# Fitting a minibinder to an arginine-rich enzyme surface

Arginine, with its long arm and flat, positively charged tip, can pair with an acid or lie against a nonpolar side chain. It recurs across this site on a bacterial glutathione-specific gamma-glutamylcyclotransferase, the target of a 69-residue minibinder. Every structure and every effect on binding described here is computed rather than measured.

Target sequence: MSGRGDTPPDRASGPLVLDRETLAAGDFRRRLRAVAAGVELWSEERIRRSLSETLAARPEPGGDVWLFAYGSLIWNPIIRFSERRIALLRGYHRRFCLRTVLGRGCRERPGLMLGLDHGGSCRGVAFRLPAAIAEPELLLVWRREMVAGAYRPRWLRARTAEGPLTVLAFTIERRHERYCRDLAEEERVAMLATASGALGRAADYLFDTARHLAELGIPDHHLERLCEAVRAYQERLRDGPNADRR

Starting binder: MKDYGLKDLEDYEKFLRSLPPDEDVEDFLSYVRNFWEDDKPETEEELEAFRKEVDKWLEEFLKEYEEKR

In silico complex, binder last:
């Protein structure tokens, strides 16, 4: 499946940088394929079709697009935007519910990614994309978010201090083979505490997300408790079999 | 967790529509519809799983809804 005649790649030798240049060139998908043999990835054509179908289903024609961010897009948005607002999305909550061997995990130690799962509420950030640039900017988001087909882009109503907005949100695809409906909390902590991949450690993804939410004044107390549990787990790993280390 | 005796999407919609109009009620209704569409429960086991999950969130919703009235 290599499109460039390269030798079969080993595991990624260094961190994959997730930025506009990599996403614009379309190299992100190729690099993920190199580290995650056996994982079905969407083609560029499928990604573009999904974006087109989502835009065609937009409930309000034209105008600026508001993108709802609940995870790493908050602190690494990669897009150009004119404005951002704190937004409340009811009916979905932020949850580590997607098993991954792409980026924040590997085949030997799968990690977890955030998704918006049904129920509850979620405070995040709505980024305003001007209409004139919305589609090309959203293509970068699709290349980043839809590469494994694990999310469902949808138009939802969110609330802000300035009133309601229609936002584009990537909710979890519950039928995806890697969706974890019933993962025990101890197992979730262990996966986050130990998994690492081409984008880095799963624990750092958790810690960075929780920290940025707190800095924005919208702390997620579930994530904060999860951070505490993950740190405690990591301390036990350092101390567990070798009590003399102290 | 409370059992509300609601069996399927139509029952939940009817129940929620019987409450005084409120943006929070509309948001919860949208959640139930999206959940139904995503999981498309067909077997009795799937319907029971759907009801248990929705009833969990409905209980929390009604508690907050009644406290704000």
């Amino acid at each position: 499946m290599s499109g460039r005649g390269d030798t079969p790649p080993d595991r990624a030798s260094g961190p994959l940088v997730l930025d506009r240049e990599t996403l614009a060139a379309g190299d992100f998908r190729r690099r993920l394929r190199a580290v995650a043999a056996g994982v079905e990835l969407w083609s560029e054509e499928r990604i573009r079709r999904s974006l087109s179908e989502t835009l065609a289903a937009r409930p309000e024609p034209g105008g600026d697009v508001w993108l709802f961010a609940y995870g790493s897009l908050i602190w690494n948005p990669i897009i150009r935007f004119s404005e951002r607002r704190i937004a409340l999305l009811r009916g979905y909550h932020r949850r580590f519910c997607l098993r991954t061997v792409l980026g924040r995990g590997c085949r030997e130690r799968p990690g977890l990614m955030l998704g918006l799962d049904h129920g509850g509420s979620c405070r995040g950030v709505a980024f305003r994309l001007p209409a004139a640039i919305a589609e090309p900017e959203l293509l970068l988001v699709w290349r980043r978010e839809m590469v494994a087909g694990a999310y469902r882009p949808r138009w939802l109503r969110a609330r802000t201090a300035e009133g309601p907005l229609t936002v584009l949100a990537f909710t979890i695809e519950r039928r995806h083979e890697r969706y974890c409906r019933d993962l025990a909390e101890e197992e979730r902590v262990a996966m986050l505490a130990t998994a690492s991949g081409a984008l880095g450690r799963a624990a750092d993804y958790l810690f960075d997300t929780a920290r940025h939410l707190a800095e924005l004044g919208i702390p997620d107390h579930h994530l904060e408790r999860l951070c505490e549990a993950v740190r405690a787990y990591q301390e036990r790993l350092r101390d567990g079999p070798n009590a003399d280390r102290r | 967790m409370k059992d509300y005796g609601l069996k399927d999407l139509e029952d939940y919609e009817k129940f929620l529509r019987s409450l005084p109009p409120d943006e929070d009620v509309e948001d919860f209704l949208s959640y139930v519809r999206n959940f139904w569409e995503d999981d498309k429960p067909e077997t009795e086991e799937e319907l029971e799983a759907f009801r248990k999950e929705v009833d969990k969130w409905l209980e929390e919703f009604l508690k907050e809804y009644e406290e704000k009235r």

The binder's second and third helices face target strands carrying R90, H118, R152, R154, R157 and R159, and loops carrying R174, R175 and R181. Each round mutates the best binder so far, called the reference, and is compared with it.

## What does E37P+E53S do?

Computed binding drops sharply. In the reference, the backbone of E37 in helix 2 hydrogen-bonds to target R175, while E53 in helix 3 forms salt bridges with target R174 and R181. The variant has no reliable placement. Proline may disturb the helix and serine gives up a charge, but their effects cannot be separated.

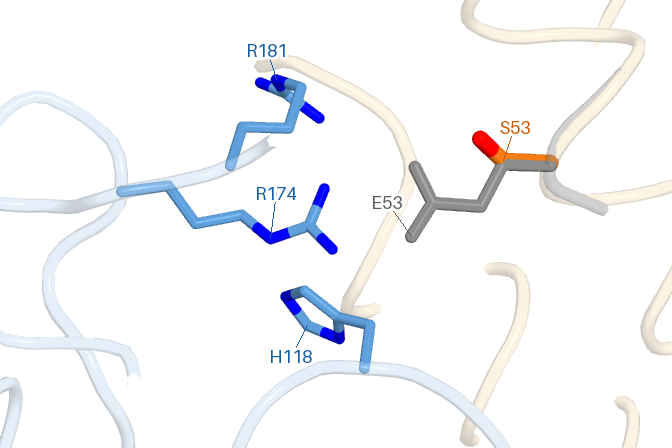
E53S overlaid on the earlier pose, with the old side chain gray, the new one orange and target H118, R174 and R181 blue. Here and below, any dashes link polar atoms that lie close in one sampled model; the description keeps to bonds found in a majority of the models.

## How does D38L+K40H fare?

It comes out behind in the prediction. D38 in helix 2 pairs with target R152 and R154 and hydrogen-bonds to H118, whereas the binder's loop residue K40 only grazes target R175. No dependable complex emerges, plausibly because leucine cannot make aspartate's polar side-chain contacts, though K40H may contribute.

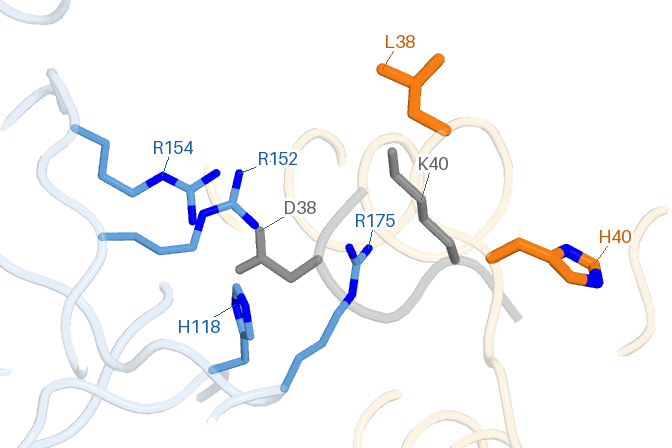
D38L+K40H on the earlier pose, beside target H118, R152, R154 and R175.

## What happens with E23M+K40Y?

The calculation disfavors the pair. Methionine removes the helix 2 acid that pairs with target R159, and tyrosine replaces a loop lysine at the edge of the interface. The variant's position is uncertain, so its new contacts are unknown.

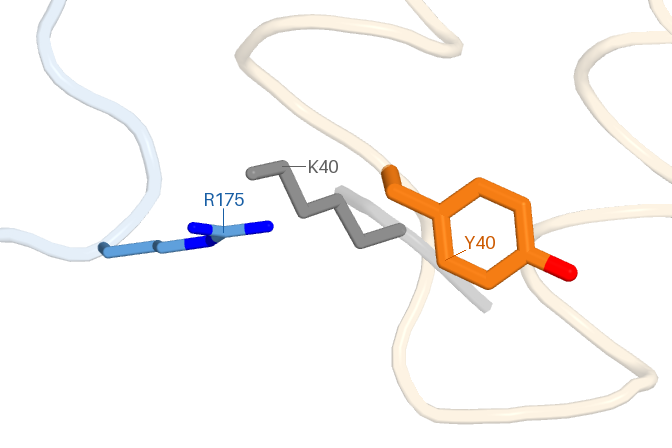
K40Y near target R175.

## What about E23F alone?

Predicted affinity is lower. Phenylalanine cannot reproduce the salt bridge from binder E23 to target R159, and the binder is not placed convincingly. An aromatic ring can stack against arginine, but this single mutation suggests that an acid serves better here.

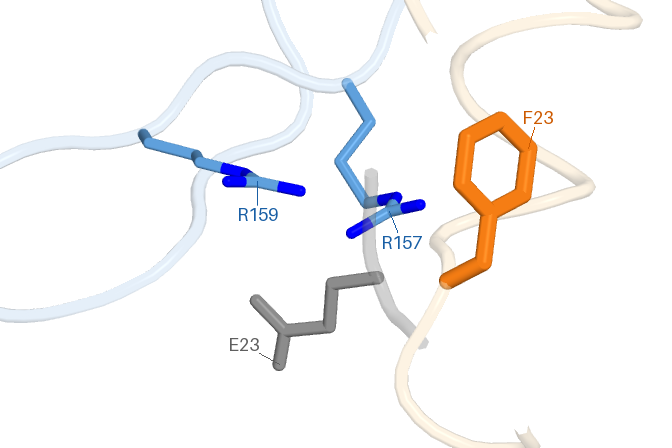
E23F superimposed on the earlier pose, with target R157 and R159.

## Where does D24Y+K40R land?

It comes out ahead in the prediction and replaces the starting binder as the reference. D24 in helix 2 forms salt bridges with target R90 and R159; Y24 instead rests against R90. In the binder's loop, R40 brushes target R175 much as lysine does. A ring against arginine may be worth more than another acid beside binder E23 and D27, although neither mutation is tested alone.

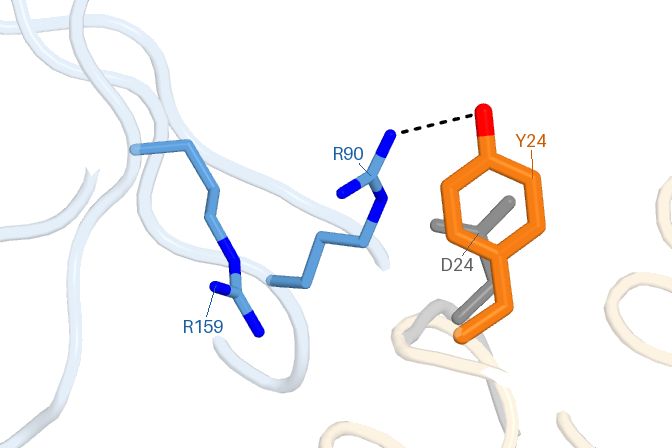
D24Y with target R90 and R159.

## What follows from E23K+D39R?

Predicted affinity falls steeply. Both helix 2 acids have positive partners in the reference: E23 has target R159, and D39 has target R174 and R181. Reversing both charges probably turns attraction into repulsion, and the calculation finds no trustworthy arrangement.

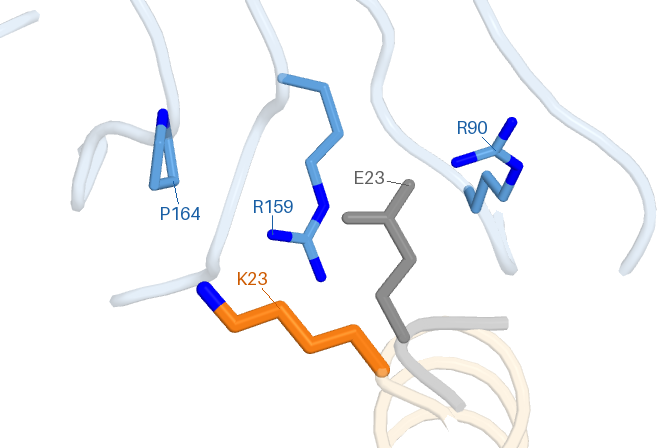
E23K laid over the earlier pose, near target R90, R159 and P164.

## How does E23Y+E37T compare?

It finishes far behind in the prediction, without a clear binding position. Tyrosine removes the charge that pairs with target R159. Binder E37 has no lasting target contact in this reference, but threonine's branched side chain tends to suit helices poorly, which might add to the cost.

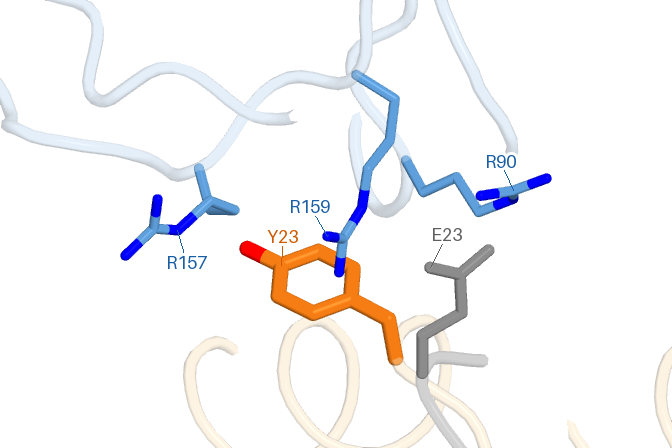
E23Y on the earlier pose, with target R90, R157 and R159.

## What changes with Y31M+D39E?

Computed binding goes up, and both helix 2 mutations are carried forward. Y31 lies against target G91, H118 and G119, while M31 contacts G91, Y92 and H118. Binder E39 keeps the backbone hydrogen bond to target R175 but lacks aspartate's salt bridges to R174 and R181.

Elsewhere, binder W57 trades target G120 for H118, and binder D38 loses its hydrogen bond to that histidine. Flexible methionine may fit the strand surface better, but the contacts do not clearly explain the gain.

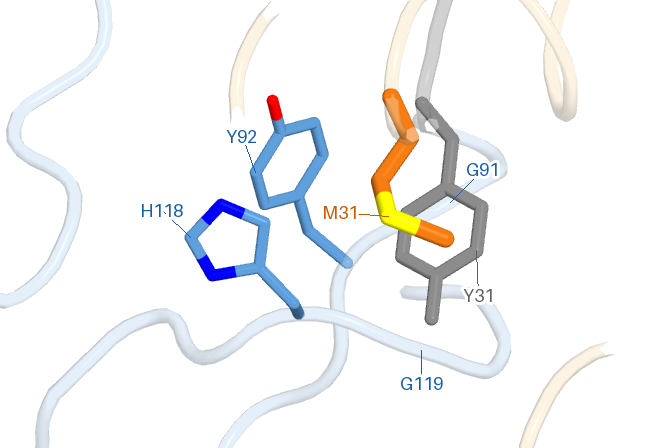
Y31M among target G91, Y92, H118 and G119.

## What is the effect of E23K+E39D?

The calculation strongly disfavors it. Restoring aspartate at binder position 39 recovers the salt bridges to target R174 and R181, but K23 loses glutamate's hold on target R159. Binder D27 and E53 also lose bridges to target R90 and R174, respectively. The charge reversal, shared with the earlier E23K round, is the likelier cause.

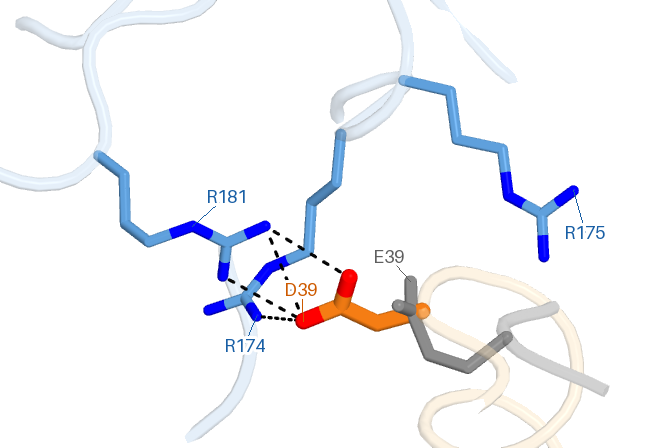
E39D beside target R174, R175 and R181.

## What does E39Q do on its own?

Predicted affinity is essentially unchanged, so the reference keeps E39. Glutamate's contact here is a backbone hydrogen bond to target R175, while glutamine only skims target R174. In this setting, a charge at binder position 39 appears dispensable.

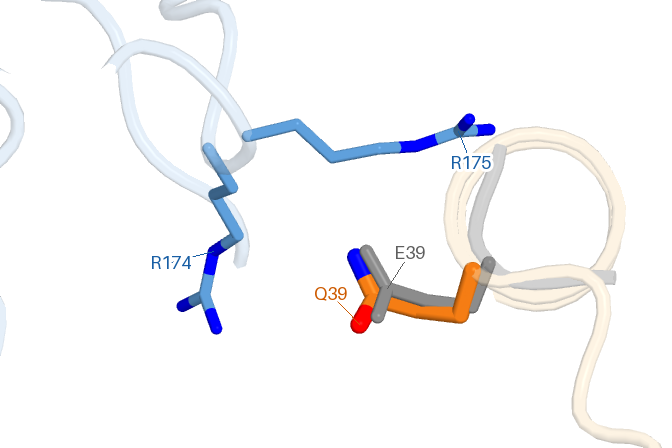
E39Q with target R174 and R175.

## How does N34W+D38Q turn out?

Computed binding goes down by a wide margin. In helix 2, N34 hydrogen-bonds to target Y92 and touches R154, while binder D38 pairs with target R152 and R154. The variant cannot be positioned reliably. Tryptophan may crowd the site and glutamine lacks the charge, so either could be responsible.

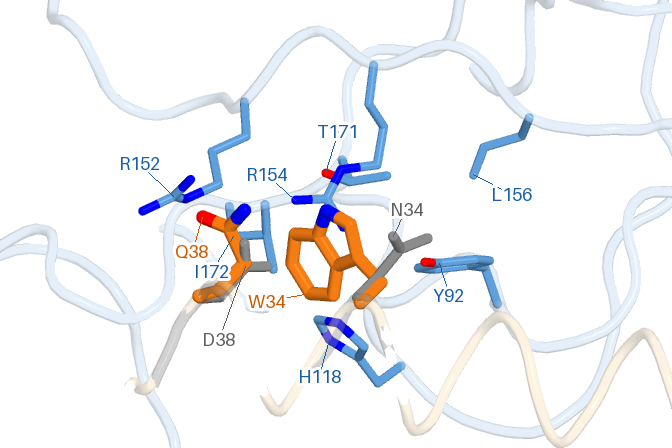
N34W+D38Q overlaid on the earlier pose, near target Y92, H118, R152 and R154.

## What comes of D27Y+M31H?

Predicted affinity is much lower. D27 in helix 2 bridges target R90 and R159, whereas Y27 hardly reaches R90. Binder H31 gains a hydrogen bond to the backbone of target G91 but loses methionine's contacts with Y92 and H118. Binder F35 and E53 also lose contacts with the target's loop arginines. The new hydrogen bonding apparently cannot offset these losses.

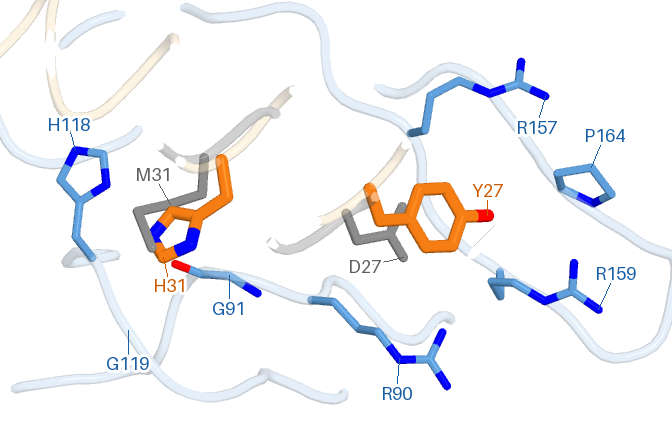
D27Y+M31H with target R90, G91, H118 and R159.

## Where does F35M+E53P stand?

It falls behind in the prediction. M35 in helix 2 keeps phenylalanine's contact with target H118 but not with R174. P53 gives up the salt bridges to target R174 and R181 and may distort helix 3. New bridges from binder E37 and E39 do not seem to compensate.

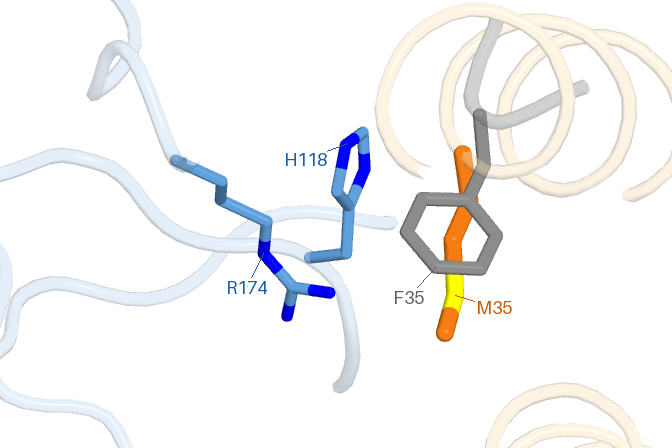
F35M near target H118 and R174.

## What happens with D27N+F35Y?

Computed binding goes down. Neutral N27 loses the salt bridges to target R90 and R159, leaving a faint contact with R157. Binder Y35 touches target H118 but no longer R174. Since asparagine is close to aspartate in size, charge may matter at position 27, though the tyrosine prevents a clean conclusion.

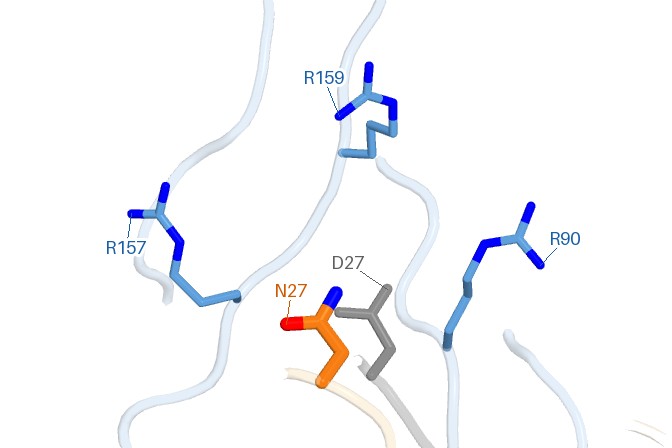
D27N beside target R90, R157 and R159.

## How does F35L fare?

The calculation favors it, and it becomes the reference. Leucine keeps both of phenylalanine's target partners, H118 and R174, unlike methionine and tyrosine in their paired rounds. Binder D38 regains its hydrogen bond to target H118, and binder E39 gains salt bridges to target R174 and R181, while binder W57 loses its H118 contact. The smaller side chain may let nearby polar groups settle more favorably.

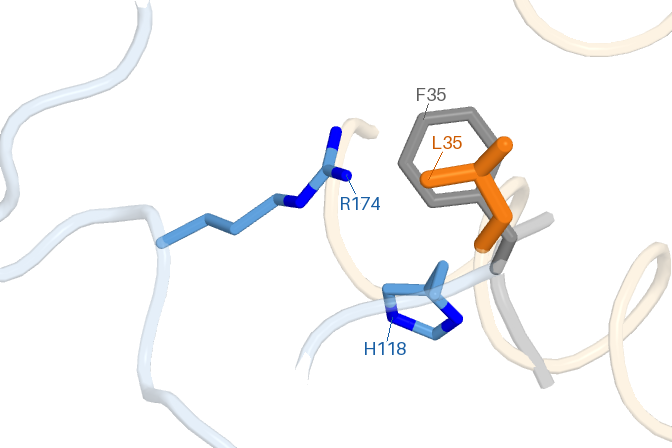
F35L with target H118 and R174.

## The design with D24Y+Y31M+F35L+D39E+K40R

The best design overall carries these five mutations and comes out far ahead of the starting binder in the prediction, with a confidently modelled interface.

Final binder: MKDYGLKDLEDYEKFLRSLPPDEYVEDFLSMVRNLWEDERPETEEELEAFRKEVDKWLEEFLKEYEEKR

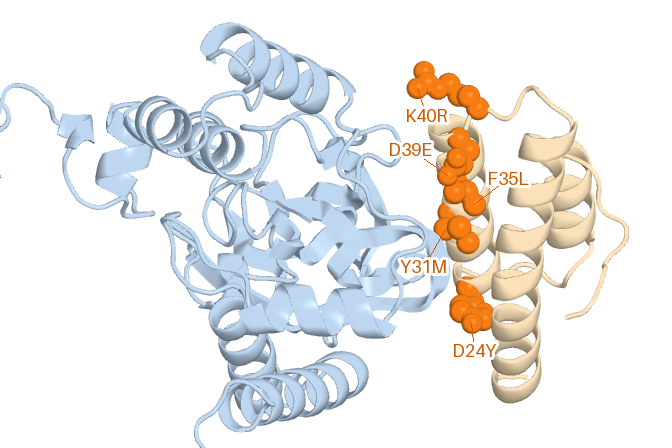
The whole final complex, with the target pale blue, the binder pale orange and the mutated side chains as orange spheres.

## What does this target want from a binder?

The predictions favor acids placed against particular target arginines: binder E23 against R159, D27 against R90 and R159, D38 against R152 and R154, and E53 against R174 and R181. Every variant replacing one of these acids is disfavored, although only position 23 is tested alone. Position 39 seems more tolerant, accepting glutamine before F35L is introduced.

Between the charges, the favored design uses close nonpolar contact. Binder Y24 lies against target R90, M31 against G91 and H118, and W57 against H93, G119 and G120. Leucine at binder position 35, touching target H118 and R174, has the most direct support. The small, polar binder residue N34 adds a hydrogen bond to target Y92.

The calculations argue against lysine or uncharged bulky residues at position 23. With less certainty, because the mutations come in pairs, they also discourage proline in the contacting helices, tryptophan at position 34, and trading away the acids at positions 27, 38 and 53.